# Fitting a minibinder to a prolyl-tRNA editing protein

Let's begin with a phenylalanine. It sits on a helix of our target, a prolyl-tRNA editing protein from Hyphomicrobiales, and the starting 75-residue minibinder gathered side chains from its second and third helices around that ring. Nothing here was assayed: every structure and every effect on binding came from a model.

The target sequence, possibly one domain of the protein: MFTVAESQDVCAGIPGAHTKNLFLKDKRGRLFLLTAGQEALLDLKHLHHAIGASGRLSFGSAELLQEVLGVTPGSVTTLAAANDESGRVTVILEAGLMASEEISLHPLVNTMTTTLRRDDLIRFLEAVGHPPQILALNRAGAAETEARA

The starting binder: RLYLTFSATMSTGEMREAIERYPREIRNLTDRRERRQAFIVLAALYLHYSRRTGGSSAETDSFFEYARSIARSLR

In silico complex, binder last:
């Protein structure tokens, strides 16, 4: 029998693709909520090209995160898009994550993990006015940084 | 007073009862920050329930219509 706290301690046994969430802004102040597989290698220096953002991305502040999505750093979840009442946030789902039929995420606190169906997550985001962009963002050729030495 | 609990050990009957109760309880919250957090937990619970009970159904479609209406009513 597992509680939510035990699920956090034994994440490797929890079904579904585990996620990480980045709250990002571009040079023009546009906001993005990016959900990717936990193991995804994201090239933050060049990510703005892939998502069509203006200039290099930076992390949104904790104050902005709470204002727009109603969550704190460390408790960001894709489901928080529902709190973006004015539609300021573009939701982006990493394509590798979408290869899994089930997704595991933290709904409110980082000690609680739940598994839900991928298709239901997409439908939820659509229902709350945030149809996601699904983009191939996982960096290929991890050795490219070593080759430059 | 509002107990939004979520556990891997909840039965489907317990989840269904919570899903039926939570929308009313959330409507009674006056603090905007509490409502926003409660809605995230309700969404997670419902989507987890949908996974545990086999997915797409009229109940699932009704939840998405409810989610749309609740998202519009938040300020």
């Amino acid at each position: 029998m597992f509680t939510v706290a035990e699920s956090q301690d034994v994440c490797a046994g929890i079904p579904g693709a585990h996620t990480k969430n980045l709250f990002l802004k571009d040079k023009r102040g546009r906001l993005f909520l990016l959900t990717a597989g936990q193991e995804a290698l994201l090239d933050l220096k060049h990510l703005h090209h892939a998502i069509g953002a203006s200039g290099r991305l930076s992390f949104g502040s904790a104050e902005l995160l709470q204002e727009v999505l109603g969550v704190t750093p460390g408790s960001v979840t894709t489901l928080a898009a529902a709190n973006d009442e004015s539609g300021r946030v573009t939701v982006i789902l990493e394509a590798g994550l979408m290869a899994s039929e089930e997704i595991s995420l933290h709904p409110l606190v980082n000690t609680m993990t739940t598994t839900l169906r991928r298709d239901d997550l997409i439908r939820f985001l659509e229902a709350v006015g945030h149809p996601p962009q699904i983009l191939a963002l996982n960096r290929a050729g991890a050795a490219e940084t070593e080759a430059r030495a | 007073r509002l107990y939004l609990t979520f556990s891997a050990t909840m039965s489907t009957g317990e989840m269904r009862e919570a899903i039926e109760r939570y929308p009313r309880e959330i409507r009674n919250l006056t603090d905007r920050r509490e409502r926003r957090q409660a809605f995230i937990v309700l969404a997670a619970l419902y989507l987890h329930y949908s996974r545990r009970t086999g997915g797409s159904s009229a109940e699932t479609d009704s939840f998405f219509e409810y989610a749309r209406s609740i998202a519009r009513s938040l300020r």

That phenylalanine is the target's F124. Binder helix 2 ran past it toward the target's strands, while helix 3 lay against the helix that carries it. Each trial edited the incumbent, meaning the best design so far, and was judged against it.

## 1. F64Y

The F64Y change was predicted to be neutral for binding. On binder helix 3, F64 had rested against the target's D120, R123 and F124. Tyrosine kept R123 and F124, reached A127 and hydrogen-bonded to the D120 backbone. The extra hydroxyl brought no evident gain, so phenylalanine stayed.

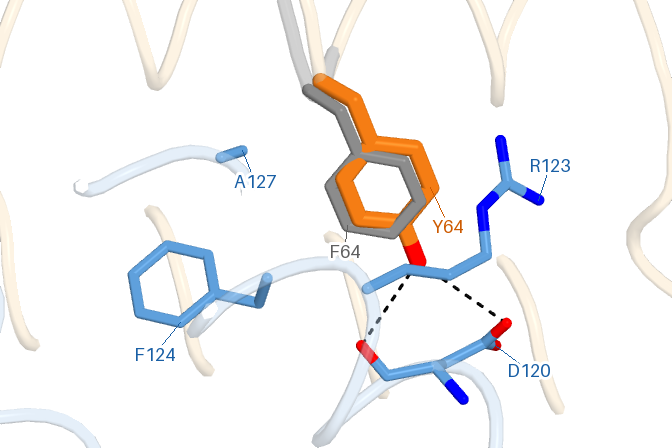
F64Y beside target D120, R123, F124 and A127, with the old side chain gray, the new one orange and target residues blue, as in all close-ups. Throughout, dashed lines are the polar contacts of just the one model drawn; the text follows the consensus of the predictions, so the two can differ.

## 2. F64L

With F64L in place, the modelled target was engaged about as well as by the incumbent. Leucine gave up the target's D120 but covered R123, F124 and A127, suggesting that an aromatic ring was optional here. The edit was not kept.

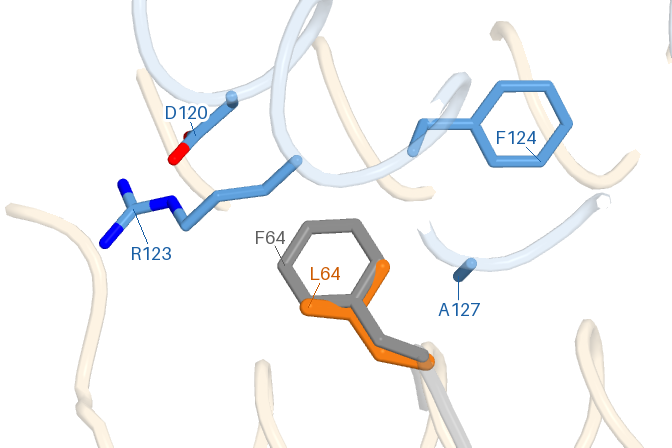
F64L with target D120, R123, F124 and A127.

## 3. A71S

The A71S variant's predicted engagement remained steady. Farther along helix 3, serine touched the target's V128 just as alanine had. A small polar group seemed tolerable, but the incumbent stood.

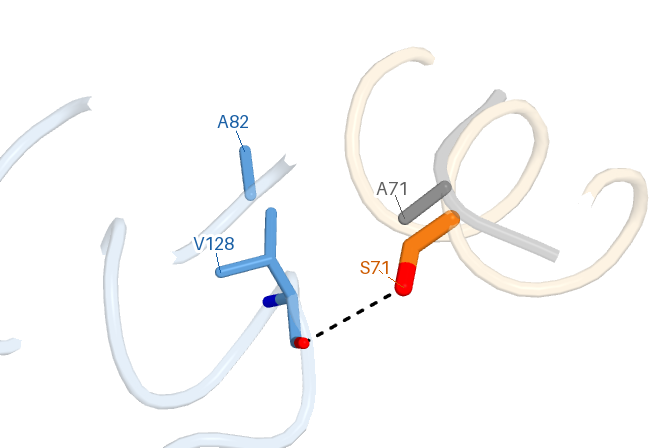
A71S near target A82 and V128.

## 4. F64H

The F64H change hurt predicted binding and was dropped. Histidine met the target's R123 and A127 but let go of D120 and F124, and binder D61 lost its salt bridge to R123. Phenylalanine, tyrosine and leucine had all reached F124, so this position probably needs a more hydrophobic side chain to cover that ring.

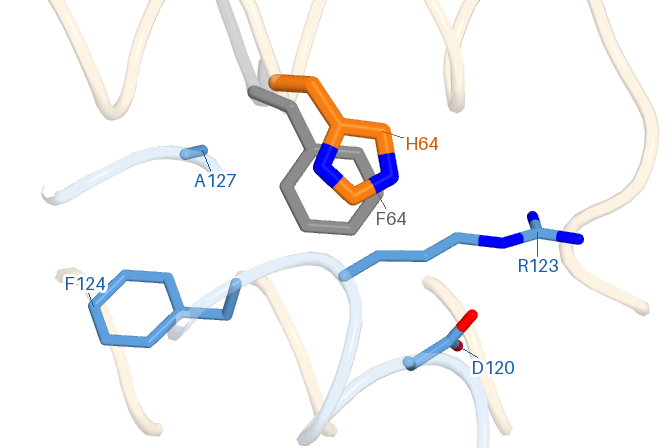
F64H alongside target D120, R123, F124 and A127.

## 5. L47N

With L47N in place, the target was engaged far worse in the model than by the incumbent. L47, on helix 2, had nestled among the target's L116, D120 and F124. Asparagine kept L116 and hydrogen-bonded to the T115 backbone, but lost D120 and F124 as the binder shifted. A polar amide was apparently a poor substitute in this greasy spot, and leucine stayed.

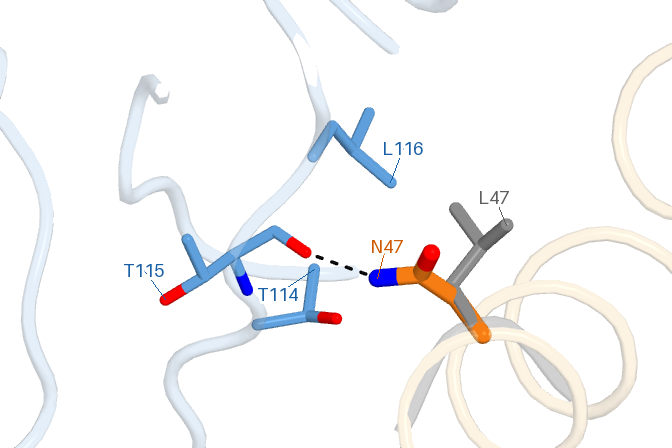
L47N with target T114, T115 and L116, the old binder overlaid on the new pose.

## 6. L47K

The L47K variant's predicted engagement fell sharply, and it too was discarded. The model could not place this binder with confidence, so we have no new contacts to read. Burying a charge between the target's L116 and F124 would plausibly be costly, even with D120 nearby.

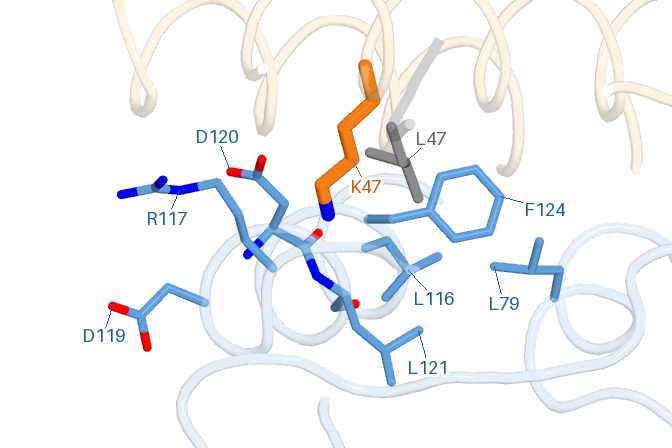
L47K overlaid on the earlier design's pose, among target L79, L116, R117, D120 and F124.

## 7. R51H

The R51H change made little difference to predicted binding. On helix 2, R51 had lain across the target's strand residues E102, T115, L116 and R117, forming a salt bridge with E102. Histidine kept those neighbors and replaced the bridge with a hydrogen bond. The charge looked dispensable, though the incumbent stayed.

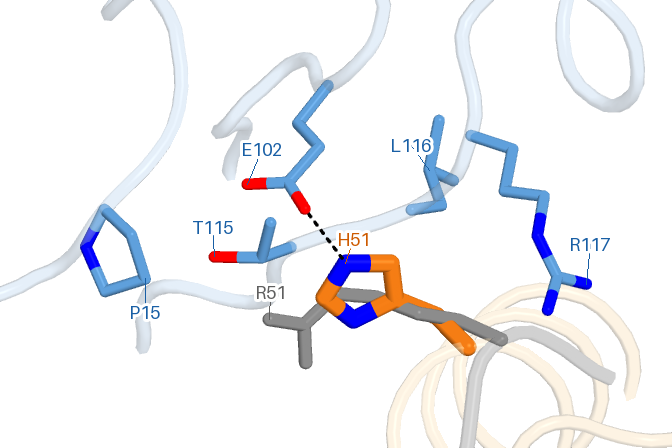
R51H with target P15, E102, T115, L116 and R117.

## 8. R51L

With R51L in place, the target was predicted to be engaged better than by the incumbent. Leucine lay against the target's E102, T115 and L116 without any salt bridge. Elsewhere, binder R33 gained hydrogen bonds to the Q66 and E67 backbones, while R36 moved its backbone bonding to A82.

Why might that help? Leucine can cover this strand surface without the cost of stripping water from a polar group, which both arginine and histidine would pay. R51L became the incumbent.

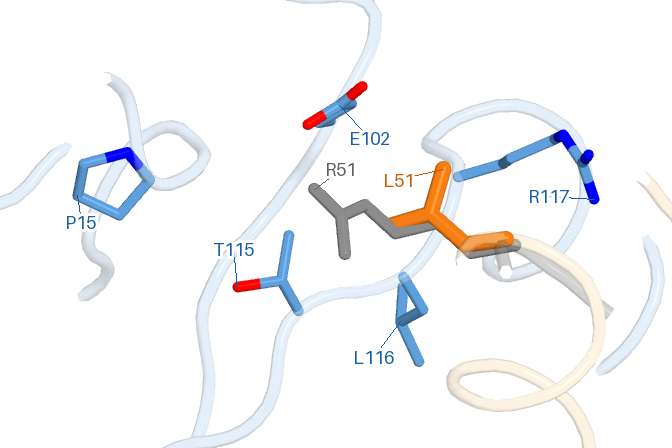
R51L against target P15, E102, T115, L116 and R117.

## 9. F39L

The F39L variant's predicted engagement intensified. On helix 2, phenylalanine had touched the target's A82, F124 and V128, whereas leucine touched only F124. Meanwhile, binder R36 settled against A82, R32 against E85 and L2 against the target's F2. Perhaps the smaller side chain let its neighbors seat better. The edit was carried forward, making R51L/F39L the incumbent.

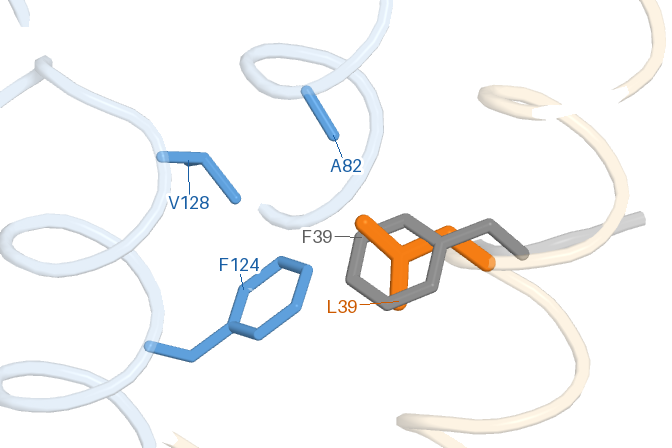
F39L near target A82, F124 and V128.

## 10. A71V

The A71V change was neutral for computed binding. Valine, like alanine, met only the target's V128. There seemed to be room for a little more bulk but no reward for it, so alanine remained.

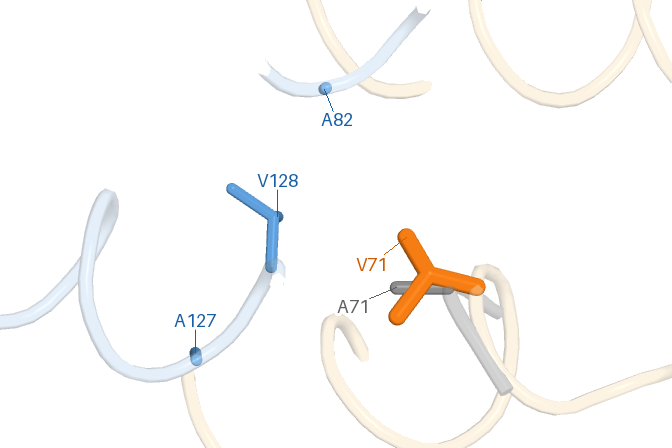
A71V beside target A82, A127 and V128.

## 11. A71K

With A71K in place, modelled engagement was far poorer than the incumbent's. Lysine kept the target's V128, reached A82 and hydrogen-bonded to the D84 and V128 backbones. However, binder R33 lost its hold on E67 and N83, and R32 no longer lay against E85. Alanine, serine and valine had all fitted, so length or charge was the likely trouble. The edit was rejected.

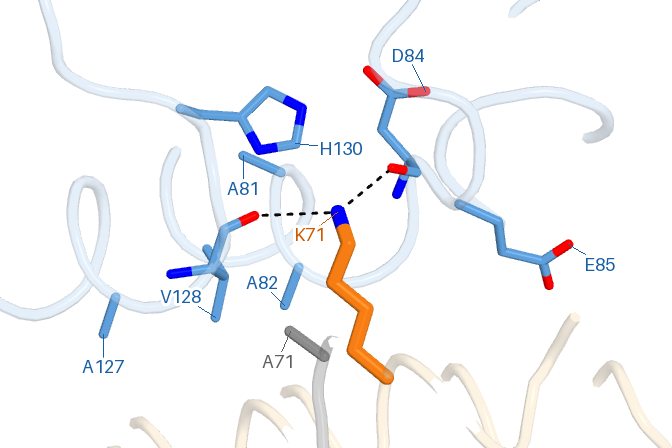
A71K among target A82, D84, E85, A127 and V128.

## 12. A8P

The A8P variant's engagement likely held steady, according to the model. In a binder loop, A8 had only grazed the target's S7 and D9. Proline made firmer contact with S7 and would restrict the backbone, but with no clear benefit it was not adopted.

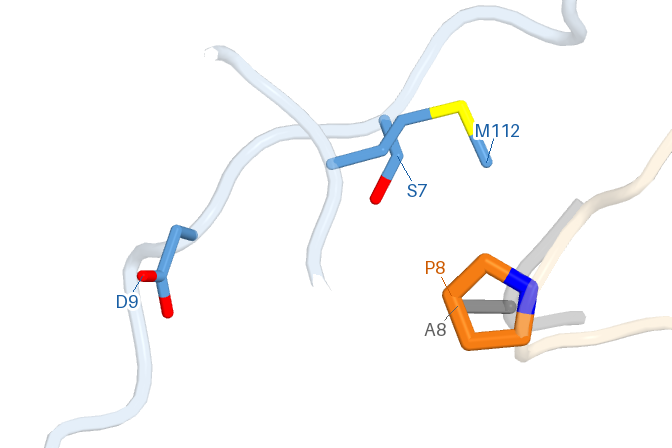
A8P near target S7, D9 and M112.

## 13. F6L

The F6L change weakened predicted binding. In the same binder loop, F6 had spanned the target's P107, M112 and T114. Leucine reached only P107, the binder moved, and its L2 left the target's F2. The broad ring was probably needed to bridge this patch, and it was retained.

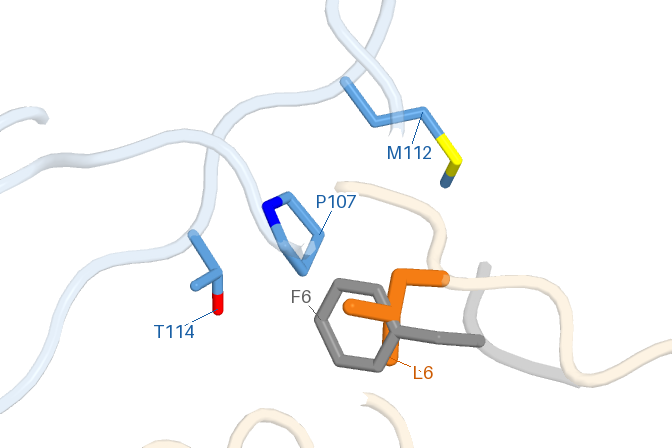
F6L with target P107, M112 and T114.

## 14. L39M

With L39M in place, the target was engaged far worse than by the incumbent, as computed. Leucine had leaned on the target's F124, but methionine found no stable partner. The pose shifted and binder R36 came away from A82. Both leucine and the larger phenylalanine had held F124, so shape or flexibility may have mattered more than size. L39 stayed.

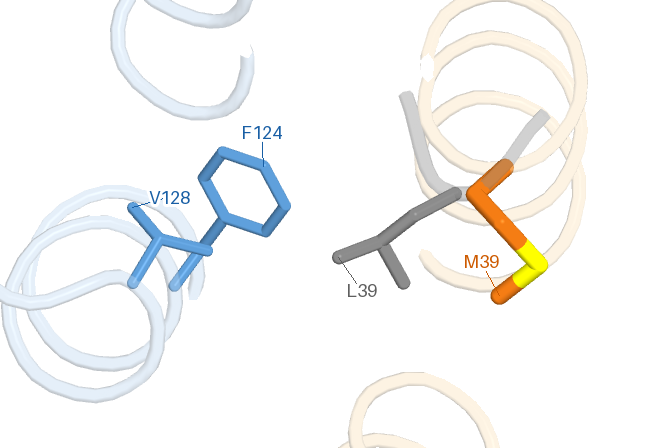
L39M beside target F124 and V128.

## 15. A8T

The A8T variant's predicted engagement was essentially unchanged. Threonine brushed the target's M112 and T113 in place of S7 and D9, while binder L2 and A38 lost touch with F2. Position 8 again looked peripheral, and alanine was kept.

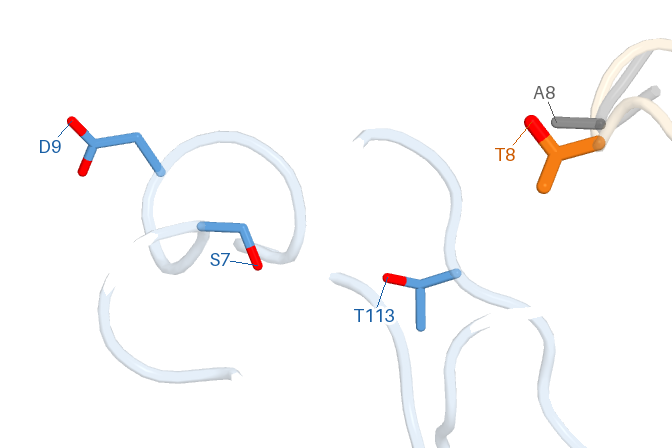
A8T near target S7, D9 and T113.

## 16. A38M

The A38M change badly hurt predicted binding and was set aside. On helix 2, A38 had sat against F2, in the target's N-terminal loop. Methionine made no lasting contact, the binder repositioned, and its L2 also lost F2. Losing those F2 contacts had been harmless with A8T, so the likelier cause was bulk disturbing the wider fit.

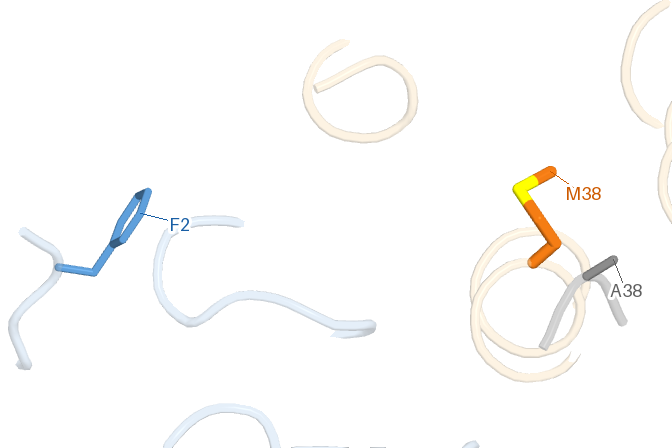
A38M with target F2.

## 17. H48Y

With H48Y in place, the modelled target was engaged about as well as by the incumbent. On helix 2, H48 had hydrogen-bonded to the backbone of the target's T115. Tyrosine traded that bond for contact with the target's I14, apparently an even exchange, and histidine remained.

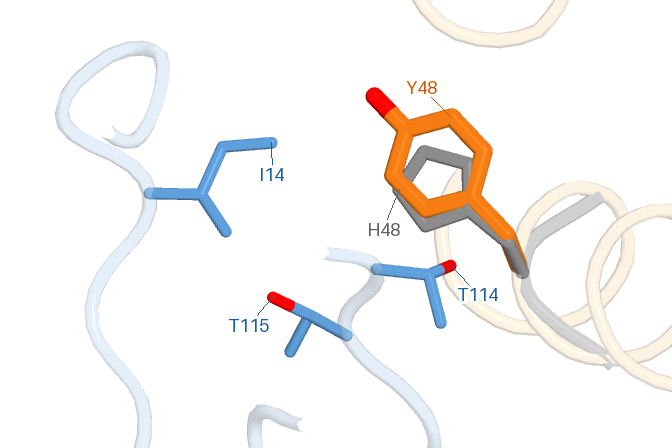
H48Y near target I14, T114 and T115.

## What this target wants

The best design overall was R51L/F39L, with a confidently modelled interface and far better predicted binding than the start.

Its sequence: RLYLTFSATMSTGEMREAIERYPREIRNLTDRRERRQALIVLAALYLHYSLRTGGSSAETDSFFEYARSIARSLR

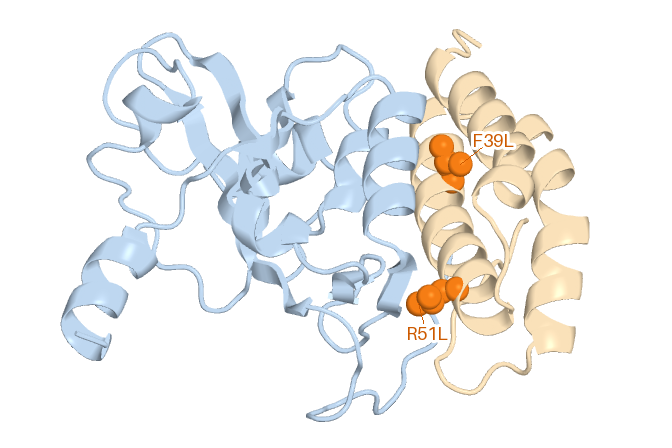
The final complex, with the target pale blue, the binder pale orange and the side chains that differ from the start as orange spheres.

So what should we take away? The predictions favored a hydrophobic core around the target's F124 and L116. That meant leucine at binder positions 39 and 47, and phenylalanine, tyrosine or leucine at 64. On the target's strands, they preferred leucine at binder position 51 to a polar partner for E102. They also favored a broad ring at binder position 6, across the target's P107, M112 and T114.

Binder positions 38 and 71 fared well with small side chains: alanine at 38, and alanine, serine or valine at 71. Positions 8 and 48 accepted the replacements tried. Around the core, binder R32 and R36 formed salt bridges with the target's E85, and D61 with R123, although no edit tested those residues directly.

The predictions argued against polar or charged side chains at binder position 47, histidine at 64, leucine at 6, methionine at 38 or 39, and lysine at 71. Throughout, they favored a snug nonpolar fit, and an added hydrogen bond did not make up for disturbing it.